# Designing a nanobody against a Eubacteriales sigma factor

The target is a sigma factor from Eubacteriales, possibly a single domain of it: MGYSQSALVEGIKNKDVLAYEYMINKYTKTIYCLAYNILCQSLNREDIEECVSDVFLDAWVKINDFDQEKGNFRTWLLILTKCKALIYKRKKVLQMLLLSKD

The starting nanobody, numbered sequentially along its chain, is: QVQLVESGGGLVQPGGSLRLSCAASRSISRLLSMGWYRQAPGKERESVASHFTSRLILYADSVKGRFTISRDNAKNTVYLQMNSLKPEDTAVYYCTTYTISEFGWSWGQGTQVTVSS

The predicted pose of the binder on its target:
């Protein structure tokens, strides 16, 4: 039981609470695991969870960029996850460089 | 484990106001979702208002313009300000949250709101 890809995408576009809840239920473990694999040597779990939260916000902001005739929504979310995680990793590196300035 | 404690329910006349509170046992700044559901007698639970990802606020159509969700991160508390209450708003209101640490939803015990003349 669940959404078709098209129904889920439309629900997200329309700010449907049930569509967002479905997306969270279905994808949070997958997104967290990818973000953790990228960030676990750099960031604590709380910061990784913040990254996951930002991925879901990015999905909402960028939903009109997703071409559902050409792509898979799960794969699109994982691409967003990788991109966001690399941004978080880069921010940590810069932060550490700033703290070591002497 | 997050624990949720609701308060602020009661009896109010139509057109009146109530403010519900939900205190969380941990920081609410990192929760994917924290908000309110309600269940009227003989009806299914329905979403009322949610903070999604701490930056997105979603309301059910039936409460838009009348209810406002807000939060106080220092107190780990989410509020539901309910104005212009109608008899149709009579329900048990539940605070809910999704936590990544449990990959699941947590629910409070609920608080009764009764709107009756």

Every structure and outcome described here is a computational prediction rather than a measurement.

## Leucine 32 to phenylalanine, leucine 58 to serine, tyrosine 98 to tryptophan, phenylalanine 103 to valine

The binder's Leu32 rests against target Ile24, Ser53 and Phe56, and its Leu58 against Lys15, Val17 and Tyr20. Binder Tyr98 and Phe103 share target Thr28, also reaching Ile24 and Lys29/Tyr32, respectively. The variant scores far below the starting sequence. It cannot be docked reliably, so no substitution can be singled out.

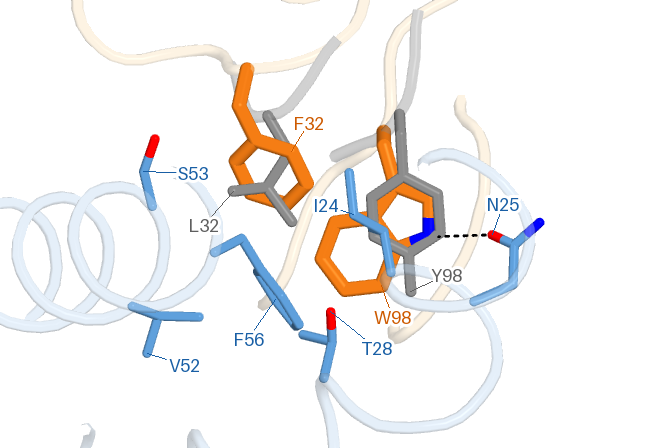
Binder positions 32 and 98 change to phenylalanine and tryptophan near target Ile24 and Phe56, with old side chains gray, new ones orange and target residues blue. Here and below, any dashes link polar atoms that lie close in one sampled model; a bond that most other predictions lack is treated as absent in the text.

## Arginine 30 to asparagine, phenylalanine 52 to leucine, leucine 56 to isoleucine

Binder Arg30 hydrogen-bonds to the backbone of target Glu46. In CDR2, Phe52 meets target Tyr20, Ile24 and Phe56, while Leu56 meets Tyr20 and Trp60. This variant scores above the start and becomes the parent sequence.

Asn30 keeps the bond and adds target Glu49 and Glu50. Leu52 lies against target Tyr20 and Trp60, and Ile56 against Leu57 and Trp60. The smaller residue at 52 may let the binder settle closer, since Leu32's backbone now bonds to target Tyr20, though credit is shared.

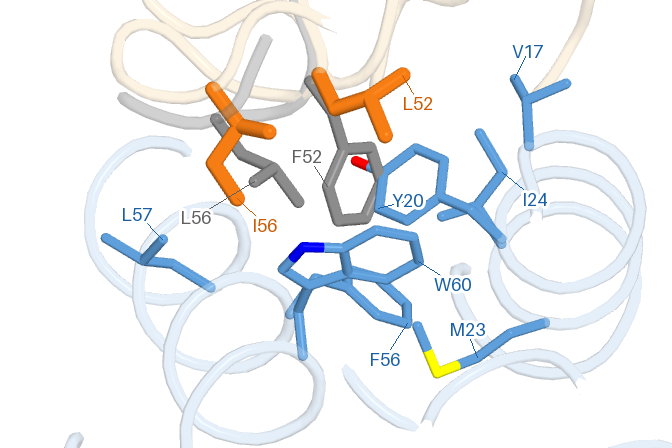
Binder positions 52 and 56 change to leucine and isoleucine near target Tyr20 and Trp60.

## Arginine 55 to alanine, tyrosine 98 to alanine, serine 101 to leucine

Binder Arg55 contacts target Leu57, Tyr98 covers Ile24 and Thr28, and Ser101 grazes Arg45 and Glu49. The result scores far below the parent sequence. Ala55 retains its contact and Leu101 reaches target Arg45, but Ala98 hardly meets Ile24, and binder Phe103 leaves target Tyr32. Removing the tyrosine ring plausibly leaves a gap.

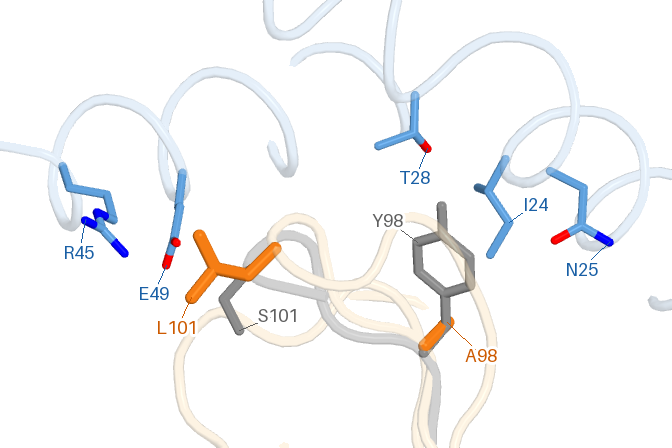
Binder positions 98 and 101 change to alanine and leucine near target Ile24 and Arg45.

## Leucine 32 to isoleucine

Binder Leu32, in CDR1, now sits among target Ile24, Thr28, Ser53 and Phe56. The variant scores level with the parent sequence, which stays. Isoleucine loses only Thr28 and keeps the backbone bond to target Tyr20, suggesting that either aliphatic shape fits.

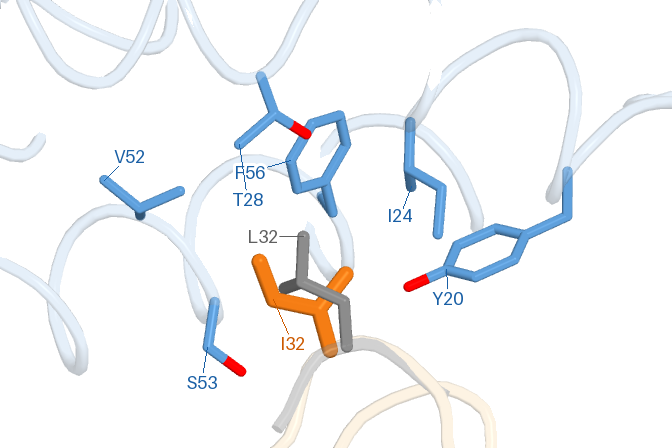
Binder Leu32 becomes isoleucine beside target Ile24, Ser53 and Phe56.

## Threonine 53 to alanine, tyrosine 98 to arginine, tryptophan 105 to phenylalanine

Binder Thr53 touches target Leu57, and Tyr98 touches Ile24 and Thr28. Binder Trp105 lies over target Glu21 and Ile24 and hydrogen-bonds to Asn25. Together the substitutions score far below the parent sequence. Ala53 keeps its contact, but Arg98 trades Thr28 for a bond to Asn25, and Phe105, lacking the indole NH, only brushes Asn25. Lost CDR3 packing is a likely cost.

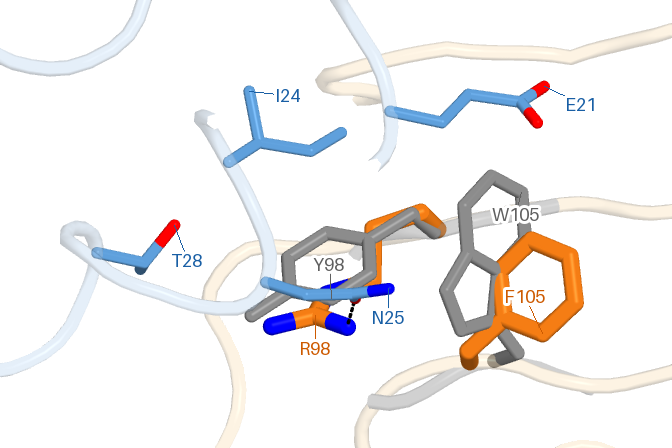
Binder positions 98 and 105 change to arginine and phenylalanine near target Ile24 and Asn25.

## Tyrosine 98 to arginine

Here only the binder's ring over target Ile24 and Thr28 is replaced. This too scores far below the parent sequence. Arginine bonds to target Asn25 but abandons Thr28, and binder Phe103 loses target Tyr32. A hydrogen bond apparently cannot replace a ring that covers the helix and may brace the loop.

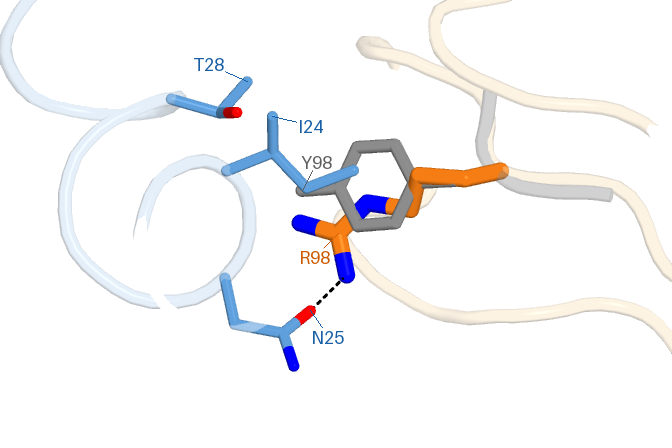
Binder Tyr98 becomes arginine beside target Ile24, Asn25 and Thr28.

## Leucine 32 to tyrosine, serine 33 to threonine, threonine 53 to asparagine, isoleucine 56 to lysine

Binder Leu32 occupies the target's Ile24/Phe56 patch, with Ser33 skimming Tyr20 and Ile24. Binder Thr53 and Ile56 share target Leu57, and Ile56 also meets Trp60. The variant scores far below the parent sequence.

Thr33 meets target Ile24 and Asn53 keeps Leu57, but the new tyrosine loses Thr28 and the backbone bond to Tyr20, while Lys56 loses Trp60. Extra bulk and a charge on this hydrophobic surface probably outweigh a new salt bridge from binder Arg55 to target Asp54.

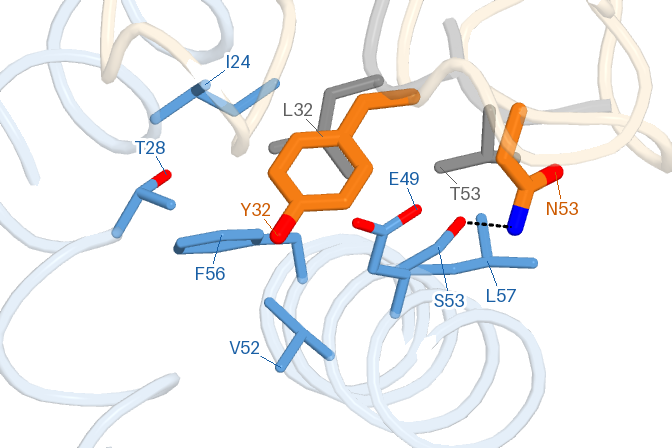
Binder positions 32 and 53 change to tyrosine and asparagine near target Phe56 and Leu57.

## Asparagine 30 to aspartate, serine 101 to glycine, phenylalanine 103 to valine

Binder Asn30 faces target Glu46, Glu49 and Glu50, Ser101 grazes Arg45 and Glu49, and Phe103 spans Thr28, Lys29 and Tyr32. This combination scores below the parent sequence. Asp30 loses the hydrogen bond and puts a negative charge beside target Glu49, Gly101 makes no lasting contact, and Val103 scarcely reaches Lys29. Repulsion and lost packing may both contribute.

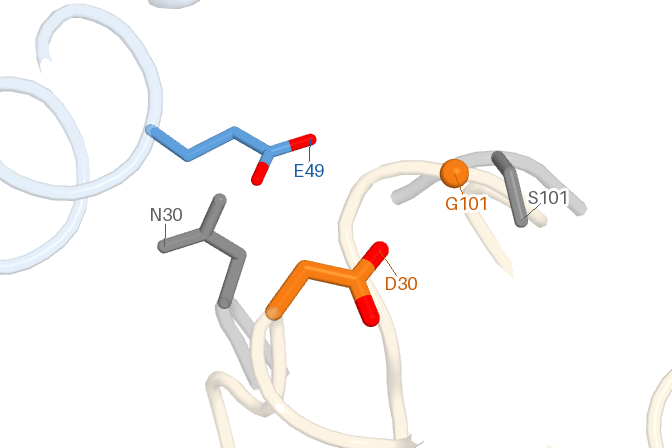
Binder positions 30 and 101 change to aspartate and glycine, shown with target Glu49 and the old binder superimposed on the new pose.

## Leucine 52 to valine, isoleucine 56 to leucine, tyrosine 98 to threonine, serine 101 to glutamine

Binder Leu52 and Ile56 flank target Trp60, Tyr98 covers Ile24 and Thr28, and Ser101 lies lightly against Arg45 and Glu49. The variant scores far below the parent sequence, with no dependable pose. Losing the ring at 98 is a suspect, given the arginine result.

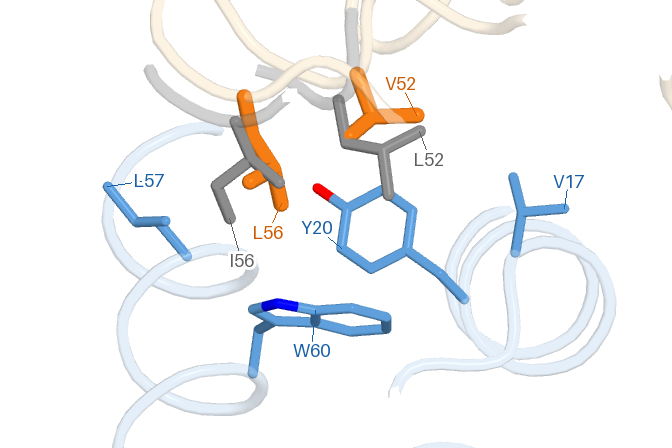
Binder positions 52 and 56 change to valine and leucine near target Tyr20 and Trp60.

## Leucine 32 to phenylalanine, tyrosine 98 to glutamine, serine 101 to valine, phenylalanine 103 to proline

Binder Leu32, Tyr98 and Phe103 converge on target Thr28, while Ser101 is peripheral, near Arg45. Again the variant scores far below the parent sequence, and its placement is uncertain. Removing two aromatic rings from CDR3 could be responsible.

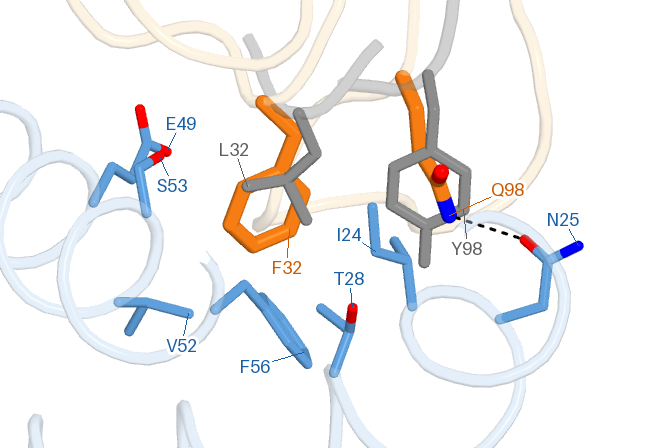
Binder positions 32 and 98 change to phenylalanine and glutamine near target Ile24 and Thr28.

## Leucine 52 to methionine, threonine 53 to valine, leucine 58 to isoleucine

Binder Leu52 contacts target Tyr20 and Trp60, Thr53 contacts Leu57, and Leu58 contacts Val17 and Trp60. The variant scores about even with the parent sequence and is not adopted. Met52 keeps both partners, Val53 adds target Tyr20, and Ile58 drops Val17. This surface seems tolerant of similarly sized nonpolar residues.

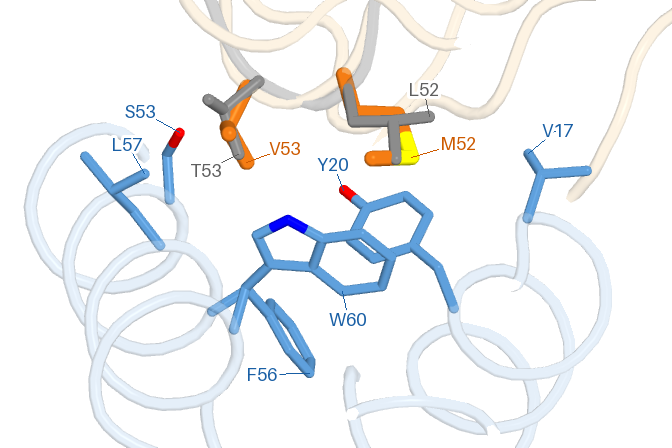
Binder positions 52 and 53 change to methionine and valine near target Tyr20, Leu57 and Trp60.

## Leucine 52 to tryptophan, phenylalanine 103 to lysine, tryptophan 105 to serine

Binder Leu52 meets target Tyr20 and Trp60, while Phe103 and Trp105 line the target helix from Glu21 to Tyr32. These substitutions score far below the parent sequence and yield no trustworthy complex. Crowding at 52 and the loss of two rings are both possible causes.

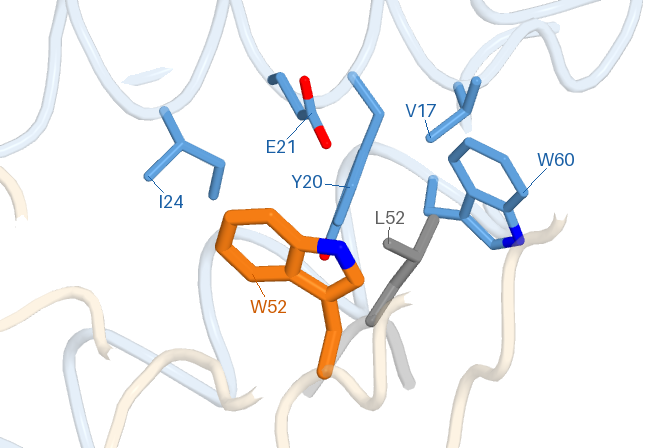
Binder Leu52 becomes tryptophan near target Tyr20 and Trp60.

## Leucine 32 to aspartate, leucine 52 to methionine, tyrosine 98 to phenylalanine

Binder Leu32 and Tyr98 share target Ile24 and Thr28, and Leu52 meets Tyr20 and Trp60. The variant scores below the parent sequence. Met52 and Phe98 preserve their contacts, whereas Asp32 makes no steady ones. The likeliest cost is a carboxylate at a hydrophobic patch.

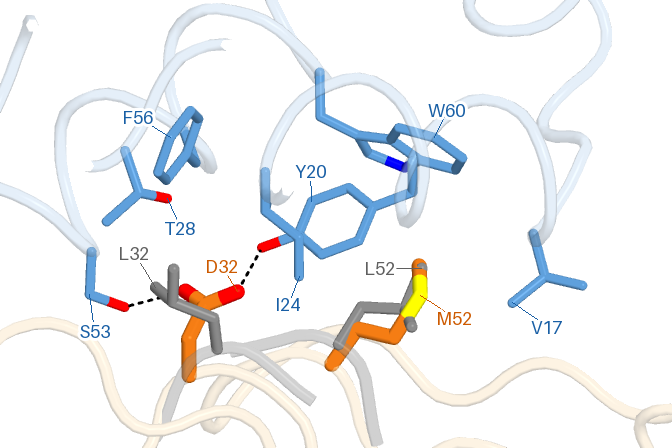
Binder positions 32 and 52 change to aspartate and methionine near target Tyr20, Ile24 and Phe56.

## Asparagine 30 to serine

Binder Asn30 bonds to the target's Glu46 backbone and touches Glu49 and Glu50. Serine scores much the same as the parent sequence, which is retained. It only grazes target Glu49, so the asparagine's contacts appear to matter little.

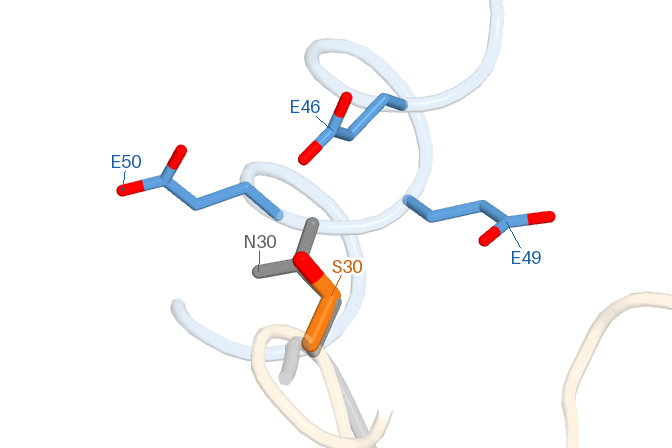
Binder Asn30 becomes serine beside target Glu46, Glu49 and Glu50.

## Serine 33 to proline

Binder Ser33 makes faint contact with target Tyr20 and Ile24. Proline scores below the parent sequence. It meets both more fully, but neighboring Leu32 loses target Ile24, Thr28 and its backbone bond to Tyr20, which now bonds to binder Leu52. Proline's rigid ring probably reshapes CDR1.

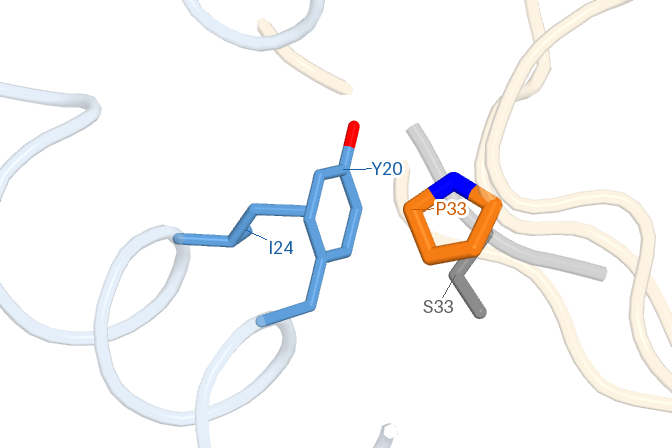
Binder Ser33 becomes proline beside target Tyr20 and Ile24.

## Methionine 34 to leucine

Binder Met34, in CDR1, has no persistent target contact. The variant scores above the parent sequence and replaces it. Leucine makes no steady contact either, so the interface does not explain the gain; better internal packing is one possibility.

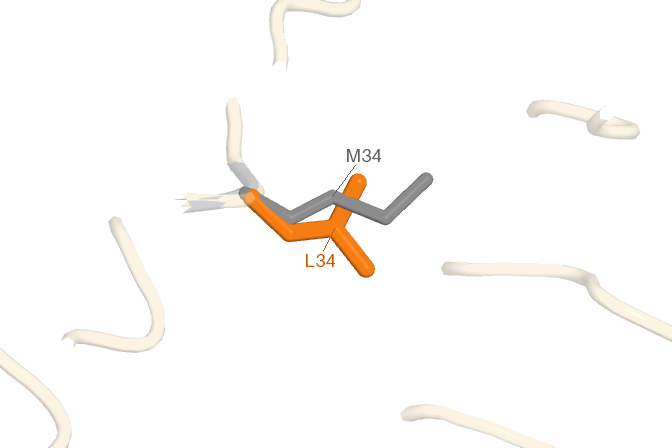
Binder Met34 becomes leucine, with no target residue near enough to draw.

## Serine 29 to arginine, leucine 31 to alanine, threonine 53 to alanine, leucine 58 to asparagine

Binder Ser29 and Leu31 have no steady target partners. In the current model, Thr53 touches target Tyr20, and Leu58 touches Val17 and Trp60. This variant scores above the parent sequence and is carried forward.

Arg29 brushes target Glu46, Ala31 stays free, and Asn58 only skims Lys15 and Val17. Ala53 nestles against target Phe56 and Leu57, its backbone bonding to Tyr20 and Ser53. A small side chain may let CDR2 approach closer, but Ala53 is never tested alone and also appears in an earlier, much poorer variant.

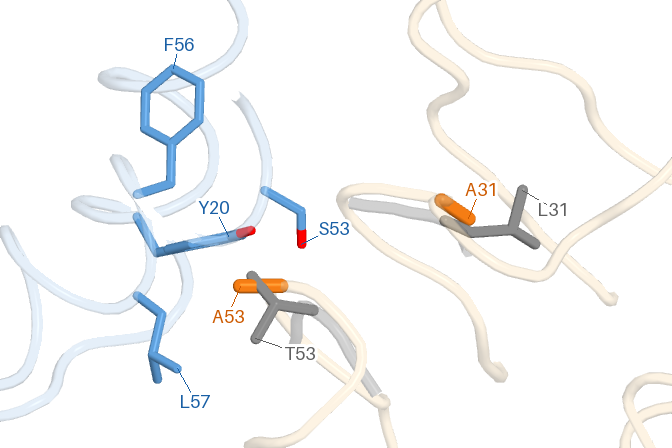
Binder Thr53 and Leu31 become alanines, shown with target Tyr20, Ser53, Phe56 and Leu57.

## The resulting design and what the target favors

That variant is the best overall, scoring far above the start with a confidently predicted interface. It carries Arg29, Asn30, Ala31, Leu34, Leu52, Ala53, Ile56 and Asn58: QVQLVESGGGLVQPGGSLRLSCAASRSIRNALSLGWYRQAPGKERESVASHLASRIINYADSVKGRFTISRDNAKNTVYLQMNSLKPEDTAVYYCTTYTISEFGWSWGQGTQVTVSS

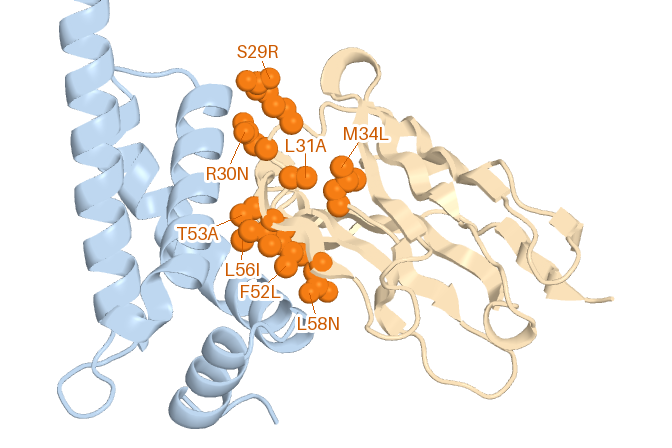
The final complex shows the target in pale blue, the binder in pale orange and the changed side chains as orange spheres.

The predictions favor a largely hydrophobic grip on the target's helices. Binder position 32 suits leucine or isoleucine against target Ile24 and Phe56. Positions 52 and 56 suit medium aliphatic residues around target Tyr20, Leu57 and Trp60, with room for alanine at 53. In CDR3, they favor keeping Tyr98, Phe103 and Trp105 along the target helix from Glu21 to Tyr32, with the clearest evidence for Tyr98. Binder Tyr37 and Ile100, never varied, contact target Glu21 and Tyr32, respectively, and position 30 accepts asparagine or serine.

The predictions argue against arginine at binder position 98 and proline at 33. From combined substitutions, and so less certainly, they also disfavor stripping out the CDR3 rings, aromatic or acidic residues at 32, lysine at 56, and a negative charge at 30 beside the target's glutamates.